A tryptophan carried on a helix marked the site that an antibody Fv faced on the DUF3221 domain-containing protein from Paenibacillus. All structures and binding effects described here were predicted rather than measured, and they may be mistaken.

Target sequence: MKIFALLLTVLLTFSGCSSMESEGGAQRTEIIGNVTAEQLLAREPGADIFQWEGLVYLNAEEIEWVQEEELEPGDLVGTIQQVYEQNRPFVDGMATVLPEGTEIYESKPHLGPILLAKKGDTYIKYLALIEG

Starting design: VH: DVQLQESGPSLVKPSQTLSLTCSVTGDSITNNINSWIRKFPGNRLEYMGYVFRRDGALYNPSLKSRISITRDTSKNQYYLDLNSVTTEDTATYYCANIASAYWGQGTLVTVSA VL: DIVLTQSPATLSVTPGNSVSLSCRASQSVIFYLHWYQQKSHESPRLLIKAADILLSGIPSRFSGSGSGTDFTLSINSVETEDFGMYFCQQSLAFPFTFGGGTKLEIK

In silico complex, binder last:
Amino acid sequence: MKIFALLLTVLLTFSGCSSMESEGGAQRTEIIGNVTAEQLLAREPGADIFQWEGLVYLNAEEIEWVQEEELEPGDLVGTIQQVYEQNRPFVDGMATVLPEGTEIYESKPHLGPILLAKKGDTYIKYLALIEG
Amino acid sequence: DVQLQESGPSLVKPSQTLSLTCSVTGDSITNNINSWIRKFPGNRLEYMGYVFRRDGALYNPSLKSRISITRDTSKNQYYLDLNSVTTEDTATYYCANIASAYWGQGTLVTVSA
Amino acid sequence: DIVLTQSPATLSVTPGNSVSLSCRASQSVIFYLHWYQQKSHESPRLLIKAADILLSGIPSRFSGSGSGTDFTLSINSVETEDFGMYFCQQSLAFPFTFGGGTKLEIK
């Protein structure tokens, strides 16, 4: 009937992992995760992120403590599988900026939440968004 | 229902190693950021570090030569070892998990000669 | 290390009134700023993550705002169960750091 009905339908289709409680579980009240890609993109629509193994990784080129770390690529953990499309859930292997096929490496030395994305002959550091 | 519980000594002598255990029920620690945080007298909180999947760890530089955070996923436990303690390490120690949304009750550790 | 400065150190309020608590960072933390409540004899309780995301189960009278270096926790119509300590914490720069806290007490 009205724009509000359409907006409610779209909102339901855009529910991320934080809406698990509405789909069949109390995920929000019992398992509280890190900031989701959807939550971050709602605030920063142009953010350069990818999701891997349940964590959102943010381009860390402007994050000083990360840039000060002397890191080399370690083991290959995988490749970006697809570019994020609005109106779809953000899932592991998706990226907003990195193209499909981009190789993702662990850091060496292994610094917990940092992954390296290969870009030509260089690597871009990405930092997992954790709060605490 | 996720619960965390710290256990270990409440009194440790200077120069000894402080060893604490965090026991977790209701969720697996395997893919979590498994953190230790302490609160000093006077309400100052300090993030000590964490252990993560594949035993990746990150430690506060103020503690890096003295601290180790490890885990045993088969027991769903993770551990804090703090070497060479002094009275300045007297604090309430918390384990925290799942983006620090769940905290243990805390255990007061006093370092005294 | 990023220093977080909370003000005021103590805030006395009559239940039913609204308050705002300030947290200022020594350098930008973008929006990686979180708010905790700690009542006497309890563990810290996460209220708000990423500046303005209210956790499930936290009363809607709590809200957060800000970005960069200036952040605010607001409590609309304070209730008696709200008194205690409030801490901000940043998770952009390791080591993650906490503010010194604001004590909210009933007037």
């Amino acid at each position: 009937m009205k724009i509000f009905a359409l907006l409610l339908t779209v909102l339901l289709t855009f529910s991320g992992c934080s809406s698990m409680e509405s789909e069949g579980g109390a995920q929000r009240t019992e398992i509280i995760g890190n900031v989701t890609a959807e939550q971050l993109l709602a605030r920063e629509p142009g953010a350069d992120i990818f999701q891997w193994e349940g964590l959102v990784y943010l381009n860390a080129e402007e994050i000083e403590w990360v840039q000060e770390e002397e890191l080399e690529p370690g083991d290959l953990v995988g490749t970006i599988q697809q570019v994020y499309e609005q109106n779809r859930p953000f899932v592991d292997g998706m990226a907003t900026v990195l193209p499909e096929g981009t190789e993702i490496y662990e850091s060496k030395p292994h610094l917990g939440p940092i992954l390296l994305a290969k870009k030509g002959d260089t690597y871009i550091k990405y930092l997992a968004l954790i709060e605490g | 229902d996720v619960q965390l519980q710290e256990s270990g000594p409440s009194l440790v002598k200077p120069s000894q190693t402080l060893s604490l255990t965090c026991s977790v029920t209701g969720d697996s620690i395997t893919n979590n950021i498994n953190s230790w945080i302490r609160k000093f007298p006077g309400n100052r909180l300090e993030y000590m570090g964490y252990v993560f999947r594949r035993d990746g760890a990150l430690y506060n530089p103020s503690l890096k030569s003295r601290i180790s955070i490890t885990r045993d996923t088969s027991k769903n436990q993770y551990y804090l070892d703090l070497n060479s303690v002094t009275t300045e390490d007297t604090a309430t120690y918390y384990c925290a998990n799942i983006a620090s949304a769940y905290w243990g009750q805390g255990t007061l550790v006093t370092v005294s000669a | 290390d990023i220093v977080l400065t909370q003000s005021p150190a103590t805030l006395s309020v009559t239940p039913g009134n609204s308050v705002s608590l300030s947290c200022r960072a020594s350098q930008s933390v973008i929006f990686y700023l979180h708010w905790y409540q700690q009542k006497s004899h309890e563990s810290p309780r996460l209220l708000i993550k990423a500046a303005d995301i209210l956790l499930s189960g936290i009363p809607s009278r709590f809200s957060g705002s800000g970005s960069g270096t200036d952040f605010t926790l607001s409590i609309n119509s304070v209730e008696t169960e709200d008194f205690g300590m409030y801490f901000c914490q940043q998770s952009l720069a390791f080591p993650f750091t906490f503010g010194g806290g604001t004590k909210l007490e009933i007037k």

Residues were numbered sequentially along each chain, not by an antibody convention. Each round was compared with the working design, the best one up to that point.

Round 1 combined heavy-chain F52V and R54Y with light-chain Q27H. Phe52 had rested against target Leu55, Arg54 had formed salt bridges with target Glu53 and Glu106, and Gln27 had made no lasting contact. The variant was far inferior by the score and was dropped. Val52 only grazed target Gly112, Tyr54 hydrogen-bonded to target Glu53, and His27 stayed unengaged. Reduced hydrophobic contact and lost charge pairing may both have contributed.

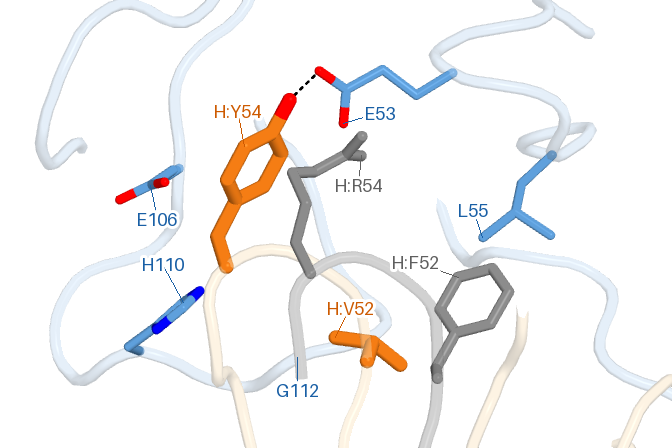
Heavy-chain R54Y and F52V are shown with old side chains in gray, new ones in orange, and target residues including Glu53, Leu55 and Glu106 in blue. Each close-up shows one of several predicted models, with close polar atoms joined by dashes; the discussion ignores those that don't recur across predictions.

Round 2 introduced light-chain K49D and L55T. Framework residue Lys49 had hydrogen-bonded to the backbone of target Gly33 and lain against target Glu131, while Leu55 had brushed target Ile32. The pair underperformed in silico and was discarded. Asp49 touched target Gly33 and Gly132 without the hydrogen bond, and Thr55 still brushed target Ile32. Replacing a donor with a negative charge near a glutamate was the likelier cost.

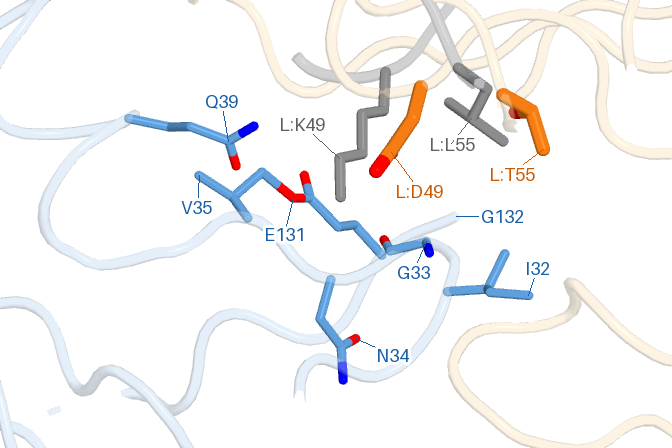
Light-chain K49D and L55T are shown with target Ile32, Gly33, Glu131 and Gly132.

Round 3 tested heavy-chain Y50W in CDR-H2, where tyrosine had contacted target Pro113 and Ile130. The edit was inferior by the score and was not kept. Tryptophan retained both partners, but the pose shifted and contacts were lost elsewhere, including the hydrogen bond from heavy-chain Arg53 to the backbone of target Glu53. The larger ring probably could not fit without displacing the antibody.

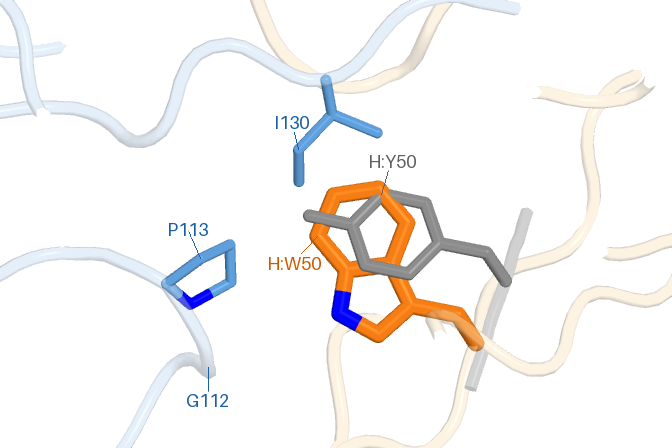
Heavy-chain Y50W appears beside target Gly112, Pro113 and Ile130.

Round 4 paired light-chain I30R and A93G. Ile30, in CDR-L1, had lacked a stable partner, and Ala93, in CDR-L3, had skimmed target Trp65. This variant outperformed the working design in silico and replaced it. Arg30 formed a salt bridge with target Glu44, while Gly93 remained marginal. The added charge pair was the plausible cause, although neither edit was tested alone.

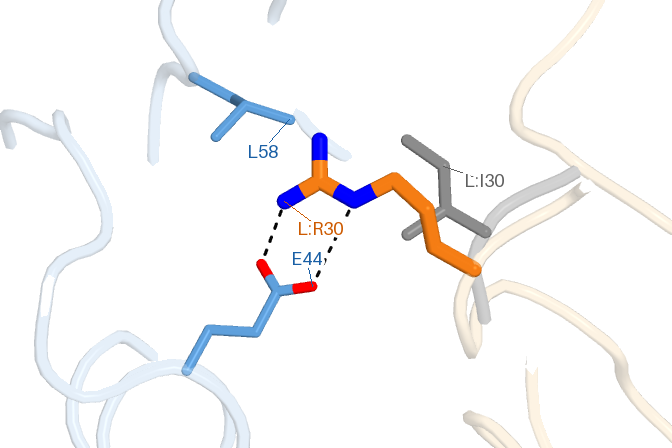
Light-chain I30R is drawn with target Glu44 and Leu58.

Round 5 made light-chain S91D in CDR-L3, where serine had sat against target Glu131. It underperformed greatly in silico and was set aside. Asp91 hydrogen-bonded to the backbone of that glutamate, but the pose moved, and heavy-chain Ile98 and Ala99 lost packing against target Ile32, Gly33 and Glu131. Repulsion between neighbouring carboxylates may have driven the rearrangement.

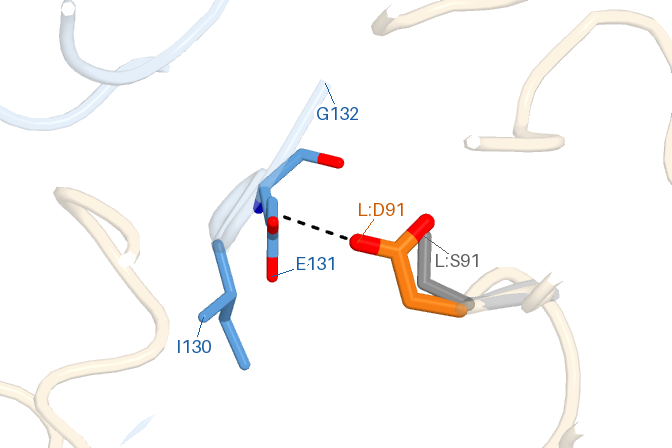
Light-chain S91D is shown with target Ile130, Glu131 and Gly132, the old binder laid onto the new pose.

Round 6 tried heavy-chain Y50D, removing a ring that now leaned on target Pro113. The result was about level by the score, and tyrosine stayed. Asp50 scarcely reached target Ile130, but heavy-chain Phe52 and Leu58 took up contact with the proline, and the backbone of heavy-chain Arg54 hydrogen-bonded to target His110. These neighbours apparently compensated for the missing ring.

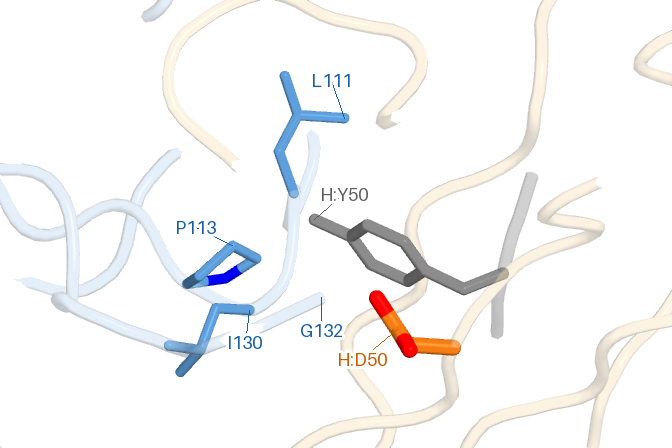
Heavy-chain Y50D appears with target Leu111, Pro113, Ile130 and Gly132.

Round 7 grouped light-chain D52R, G93V and F96Y. Asp52 had formed a salt bridge with target Arg43, Gly93 had grazed target Trp65, and Phe96 had contacted target Ile130 and Gly132. The set was inferior by the score and was rejected. Arg52 lay close to target Arg43, Val93 pressed against target Trp65, and Tyr96 kept only target Gly132. Turning a salt bridge into a like-charge encounter, along with losing the isoleucine contact, probably outweighed any added packing.

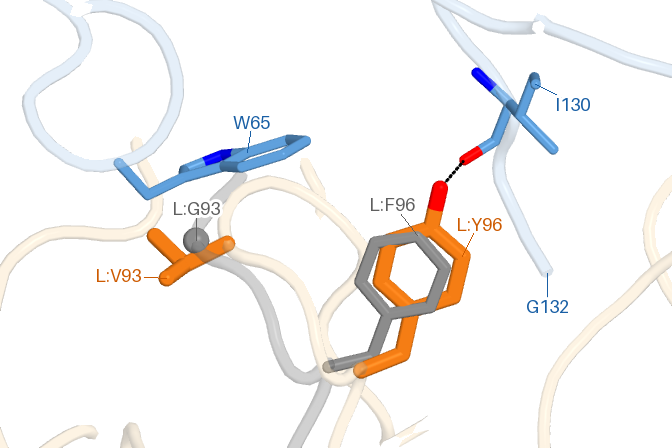
Light-chain F96Y and G93V are drawn with target Trp65, Ile130 and Gly132.

Round 8 examined heavy-chain R54Y alone, replacing the arginine that bridged target Glu53 and Glu106. It underperformed in silico, so arginine remained. Tyr54 lay against target Glu106 and His110, but a neutral ring seemed a poor substitute for a cation at this acidic patch. The deficit was smaller than in round 1, suggesting that the other edits there had added to the cost, though the backgrounds differed.

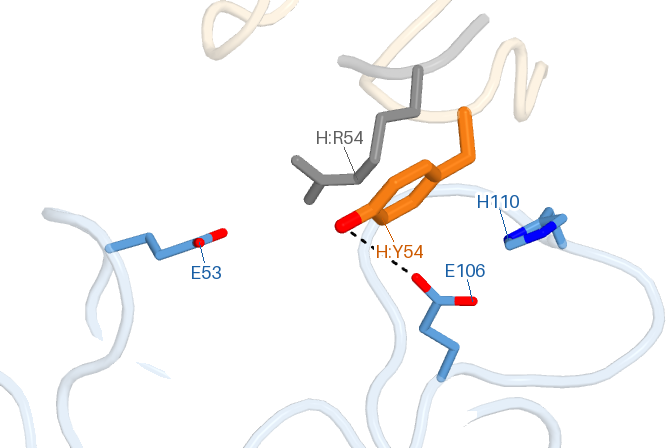
Heavy-chain R54Y is shown among target Glu53, Glu106 and His110.

Round 9 applied heavy-chain Y50F, deleting the hydroxyl from the ring beside target Pro113. The variant performed comparably in silico and was not adopted. Phe50 contacted target Pro113 and Ile130, which implied that the hydroxyl contributed little on this nonpolar surface.

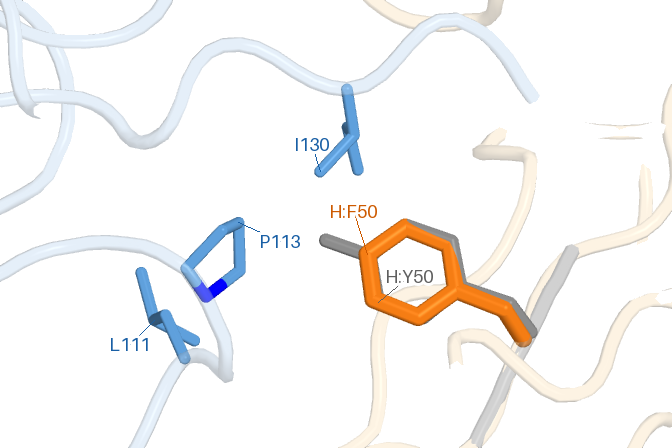
Heavy-chain Y50F appears with target Leu111, Pro113 and Ile130.

Round 10 tested light-chain F94W in CDR-L3, where phenylalanine had rested on target Trp65. The edit was superior by the score and entered the working design. Trp94 kept the same partner. Elsewhere, heavy-chain Arg54 gained a backbone hydrogen bond to target His110, and heavy-chain Ile98 lost contact with target Ile32. The broader indole may have covered the target tryptophan more fully.

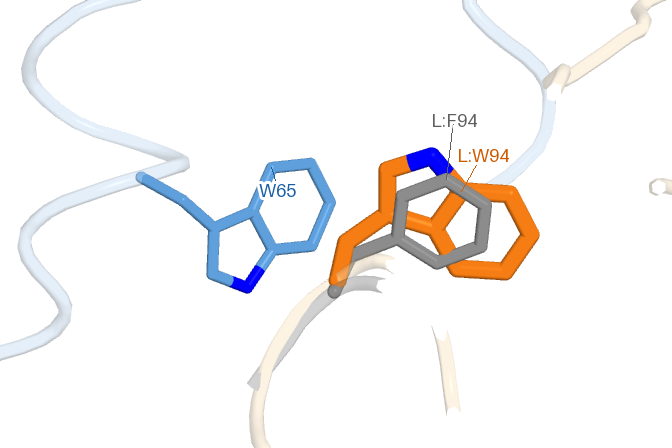
Light-chain F94W is drawn beside target Trp65.

Round 11 combined heavy-chain L58V and S100H with light-chain F31Y. Leu58 had contacted target Trp65, Ser100 had brushed target Glu131, and Phe31 had spanned target Leu40, Arg43 and Glu44. The combination was far inferior by the score and was dropped. Val58 no longer reached the tryptophan, His100 only grazed target Ile32, and Tyr31 lost target Leu40. Thinner hydrophobic packing in two places was a likely reason, but no single edit could be blamed.

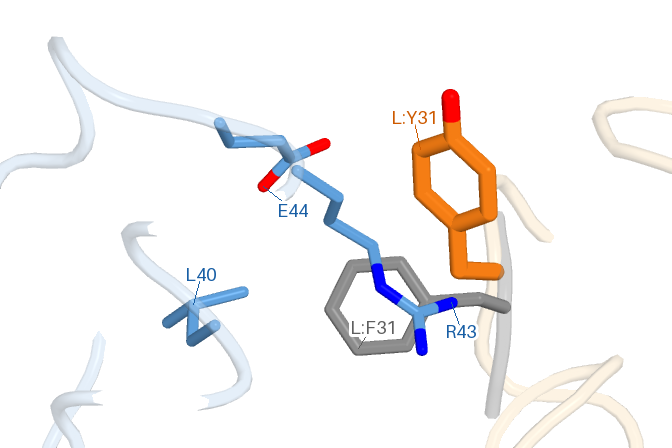
Light-chain F31Y is shown with target Leu40, Arg43 and Glu44.

Round 12 introduced light-chain I53L and L54R in CDR-L2. Ile53 had touched target Gln39, whereas Leu54 had held no persistent contact. The pair roughly matched the working design in silico and was not carried forward. Leu53 preserved the glutamine contact, and Arg54 merely skirted target Arg28, Thr29 and Glu30, consistent with a conservative exchange beside a peripheral position.

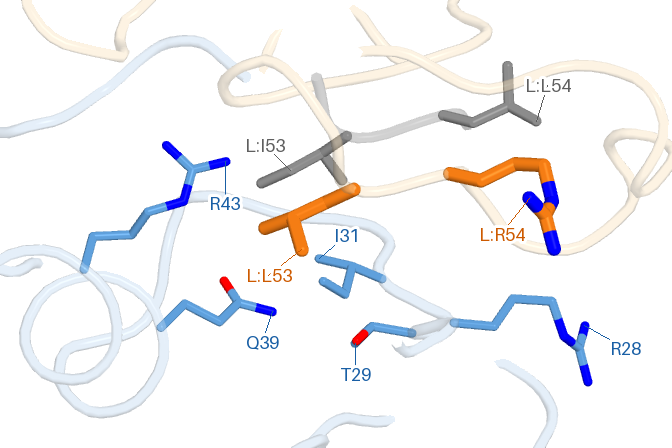
Light-chain I53L and L54R appear with target Arg28, Thr29 and Gln39.

Round 13 paired heavy-chain S100R with light-chain S91R. Ser100 had lightly touched target Glu131, while Ser91 had lain against it and hydrogen-bonded to the backbone of target Ile130. The variant underperformed in silico and was discarded. Arg100 grazed target Ile31, and Arg91 bonded to the backbone of target Glu131 and contacted target Gly132. Other hydrogen bonds formed nearby, but light-chain Lys49 lost its bond to target Gly33. These mixed changes did not clearly explain the result.

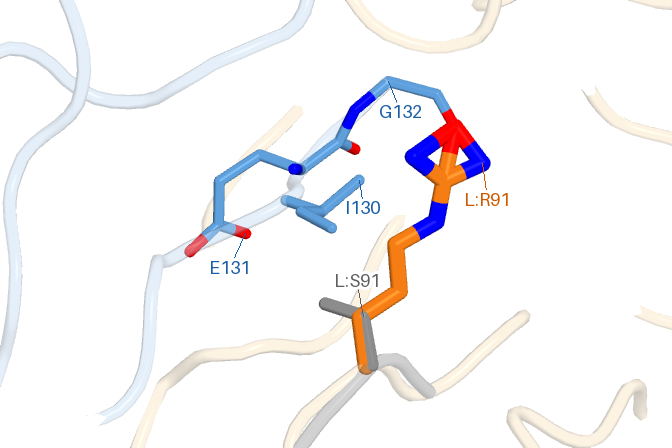
Light-chain S91R is drawn with target Ile130, Glu131 and Gly132.

Round 14 made heavy-chain Y50R and D55S. Tyr50 had leaned on target Pro113, and Asp55 had just reached target His110. The pair underperformed by a wide margin in silico and was rejected. Arg50 made only glancing contacts, and although Ser55 hydrogen-bonded to target His110, heavy-chain Arg54 lost its own bond to that residue. A long cation probably suited the nonpolar surface poorly.

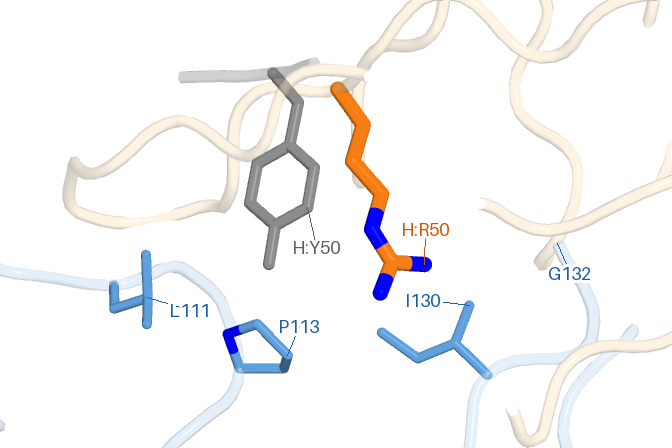
Heavy-chain Y50R is shown with target Leu111, Pro113, Ile130 and Gly132.

Round 15 coupled heavy-chain Y50R with light-chain F31T, replacing the rings that had met target Pro113 and target Leu40, Arg43 and Glu44, respectively. The variant was far inferior by the score and was not kept. Arg50 skimmed target Pro113 and Ile130, and Thr31 scarcely reached target Glu44. Arg50 was thus common to two large setbacks, though never isolated, and the lost phenylalanine packing may also have mattered.

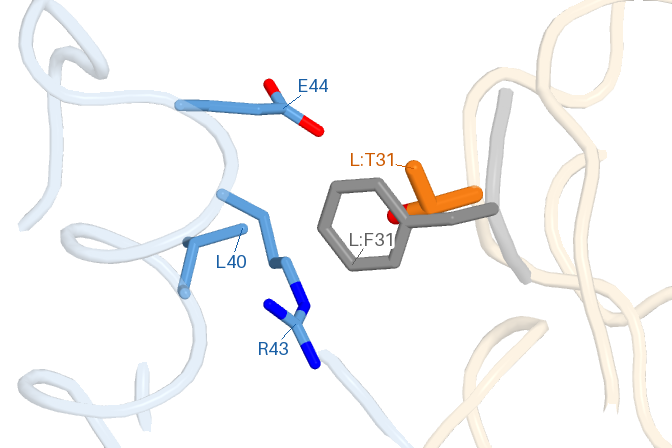
Light-chain F31T appears with target Leu40, Arg43 and Glu44.

Round 16 combined heavy-chain G56D and A57T with light-chain Y32L. Gly56 and Ala57 had brushed the target loop around His110 and Gly112, and Tyr32 had rested on target Leu129. The set was superior by the score and became the working design. Asp56 lay against target His110 and hydrogen-bonded to it, Thr57 had no regular partner, and Leu32 lightly touched target Val35 and Leu129. Light-chain Arg30 gained contact with target Leu58, while heavy-chain Arg54 lost its salt bridge to target Glu106. The histidine bond may have helped offset the losses, but the gain could be assigned only to the whole set.

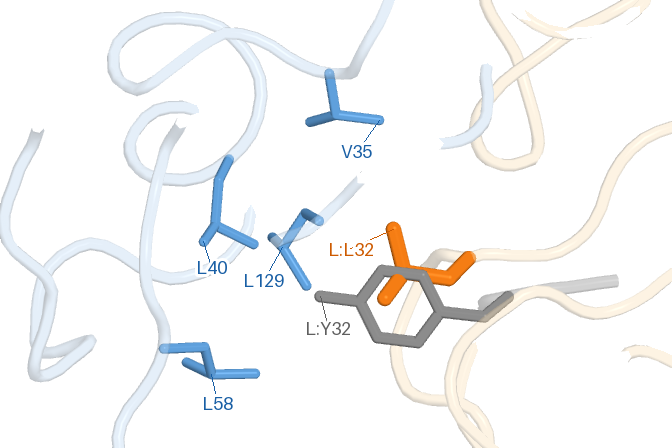
Light-chain Y32L is drawn with target Val35, Leu40, Leu58 and Leu129.

The best design overall came from round 16 and carried heavy-chain G56D and A57T with light-chain I30R, Y32L, A93G and F94W. It far outperformed the starting design in silico, and its interface was predicted with confidence.

Final design: VH: DVQLQESGPSLVKPSQTLSLTCSVTGDSITNNINSWIRKFPGNRLEYMGYVFRRDDTLYNPSLKSRISITRDTSKNQYYLDLNSVTTEDTATYYCANIASAYWGQGTLVTVSA VL: DIVLTQSPATLSVTPGNSVSLSCRASQSVRFLLHWYQQKSHESPRLLIKAADILLSGIPSRFSGSGSGTDFTLSINSVETEDFGMYFCQQSLGWPFTFGGGTKLEIK

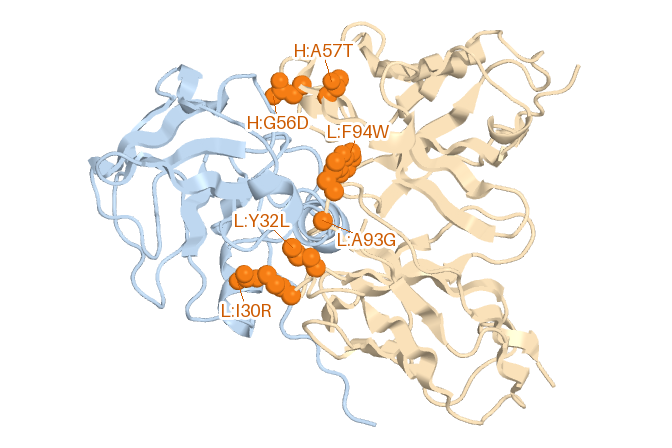
The final complex is shown with the target in pale blue, the binder in pale orange, and side chains that differ from the start as orange spheres.

For this target, the predictions favored complementary charges alongside well-fitted hydrophobic contacts. In the final model, light-chain Arg30 and Asp52 paired with target Glu44 and Arg43, respectively, and heavy-chain Arg53 and Arg54 met target Glu53. Favored designs also offered a hydrogen-bond donor, light-chain Lys49, to the backbone of target Gly33, and a polar partner, heavy-chain Asp56, to target His110. Aromatic rings supplied much of the packing: light-chain Trp94 on target Trp65, light-chain Phe31 along target Arg43 and Glu44, light-chain Phe96 on target Ile130, and heavy-chain Phe52 on target Leu55.

Heavy-chain position 50 tolerated tyrosine, phenylalanine or aspartate, whereas variants with tryptophan or arginine were disfavored. At light-chain position 91, small, neutral serine was preferred to either charged variant tried. The predictions also argued against charge reversals at light-chain positions 49 and 52, and against trimming the side chains at light-chain position 31 and heavy-chain positions 52 and 58, although that evidence came only from combined edits.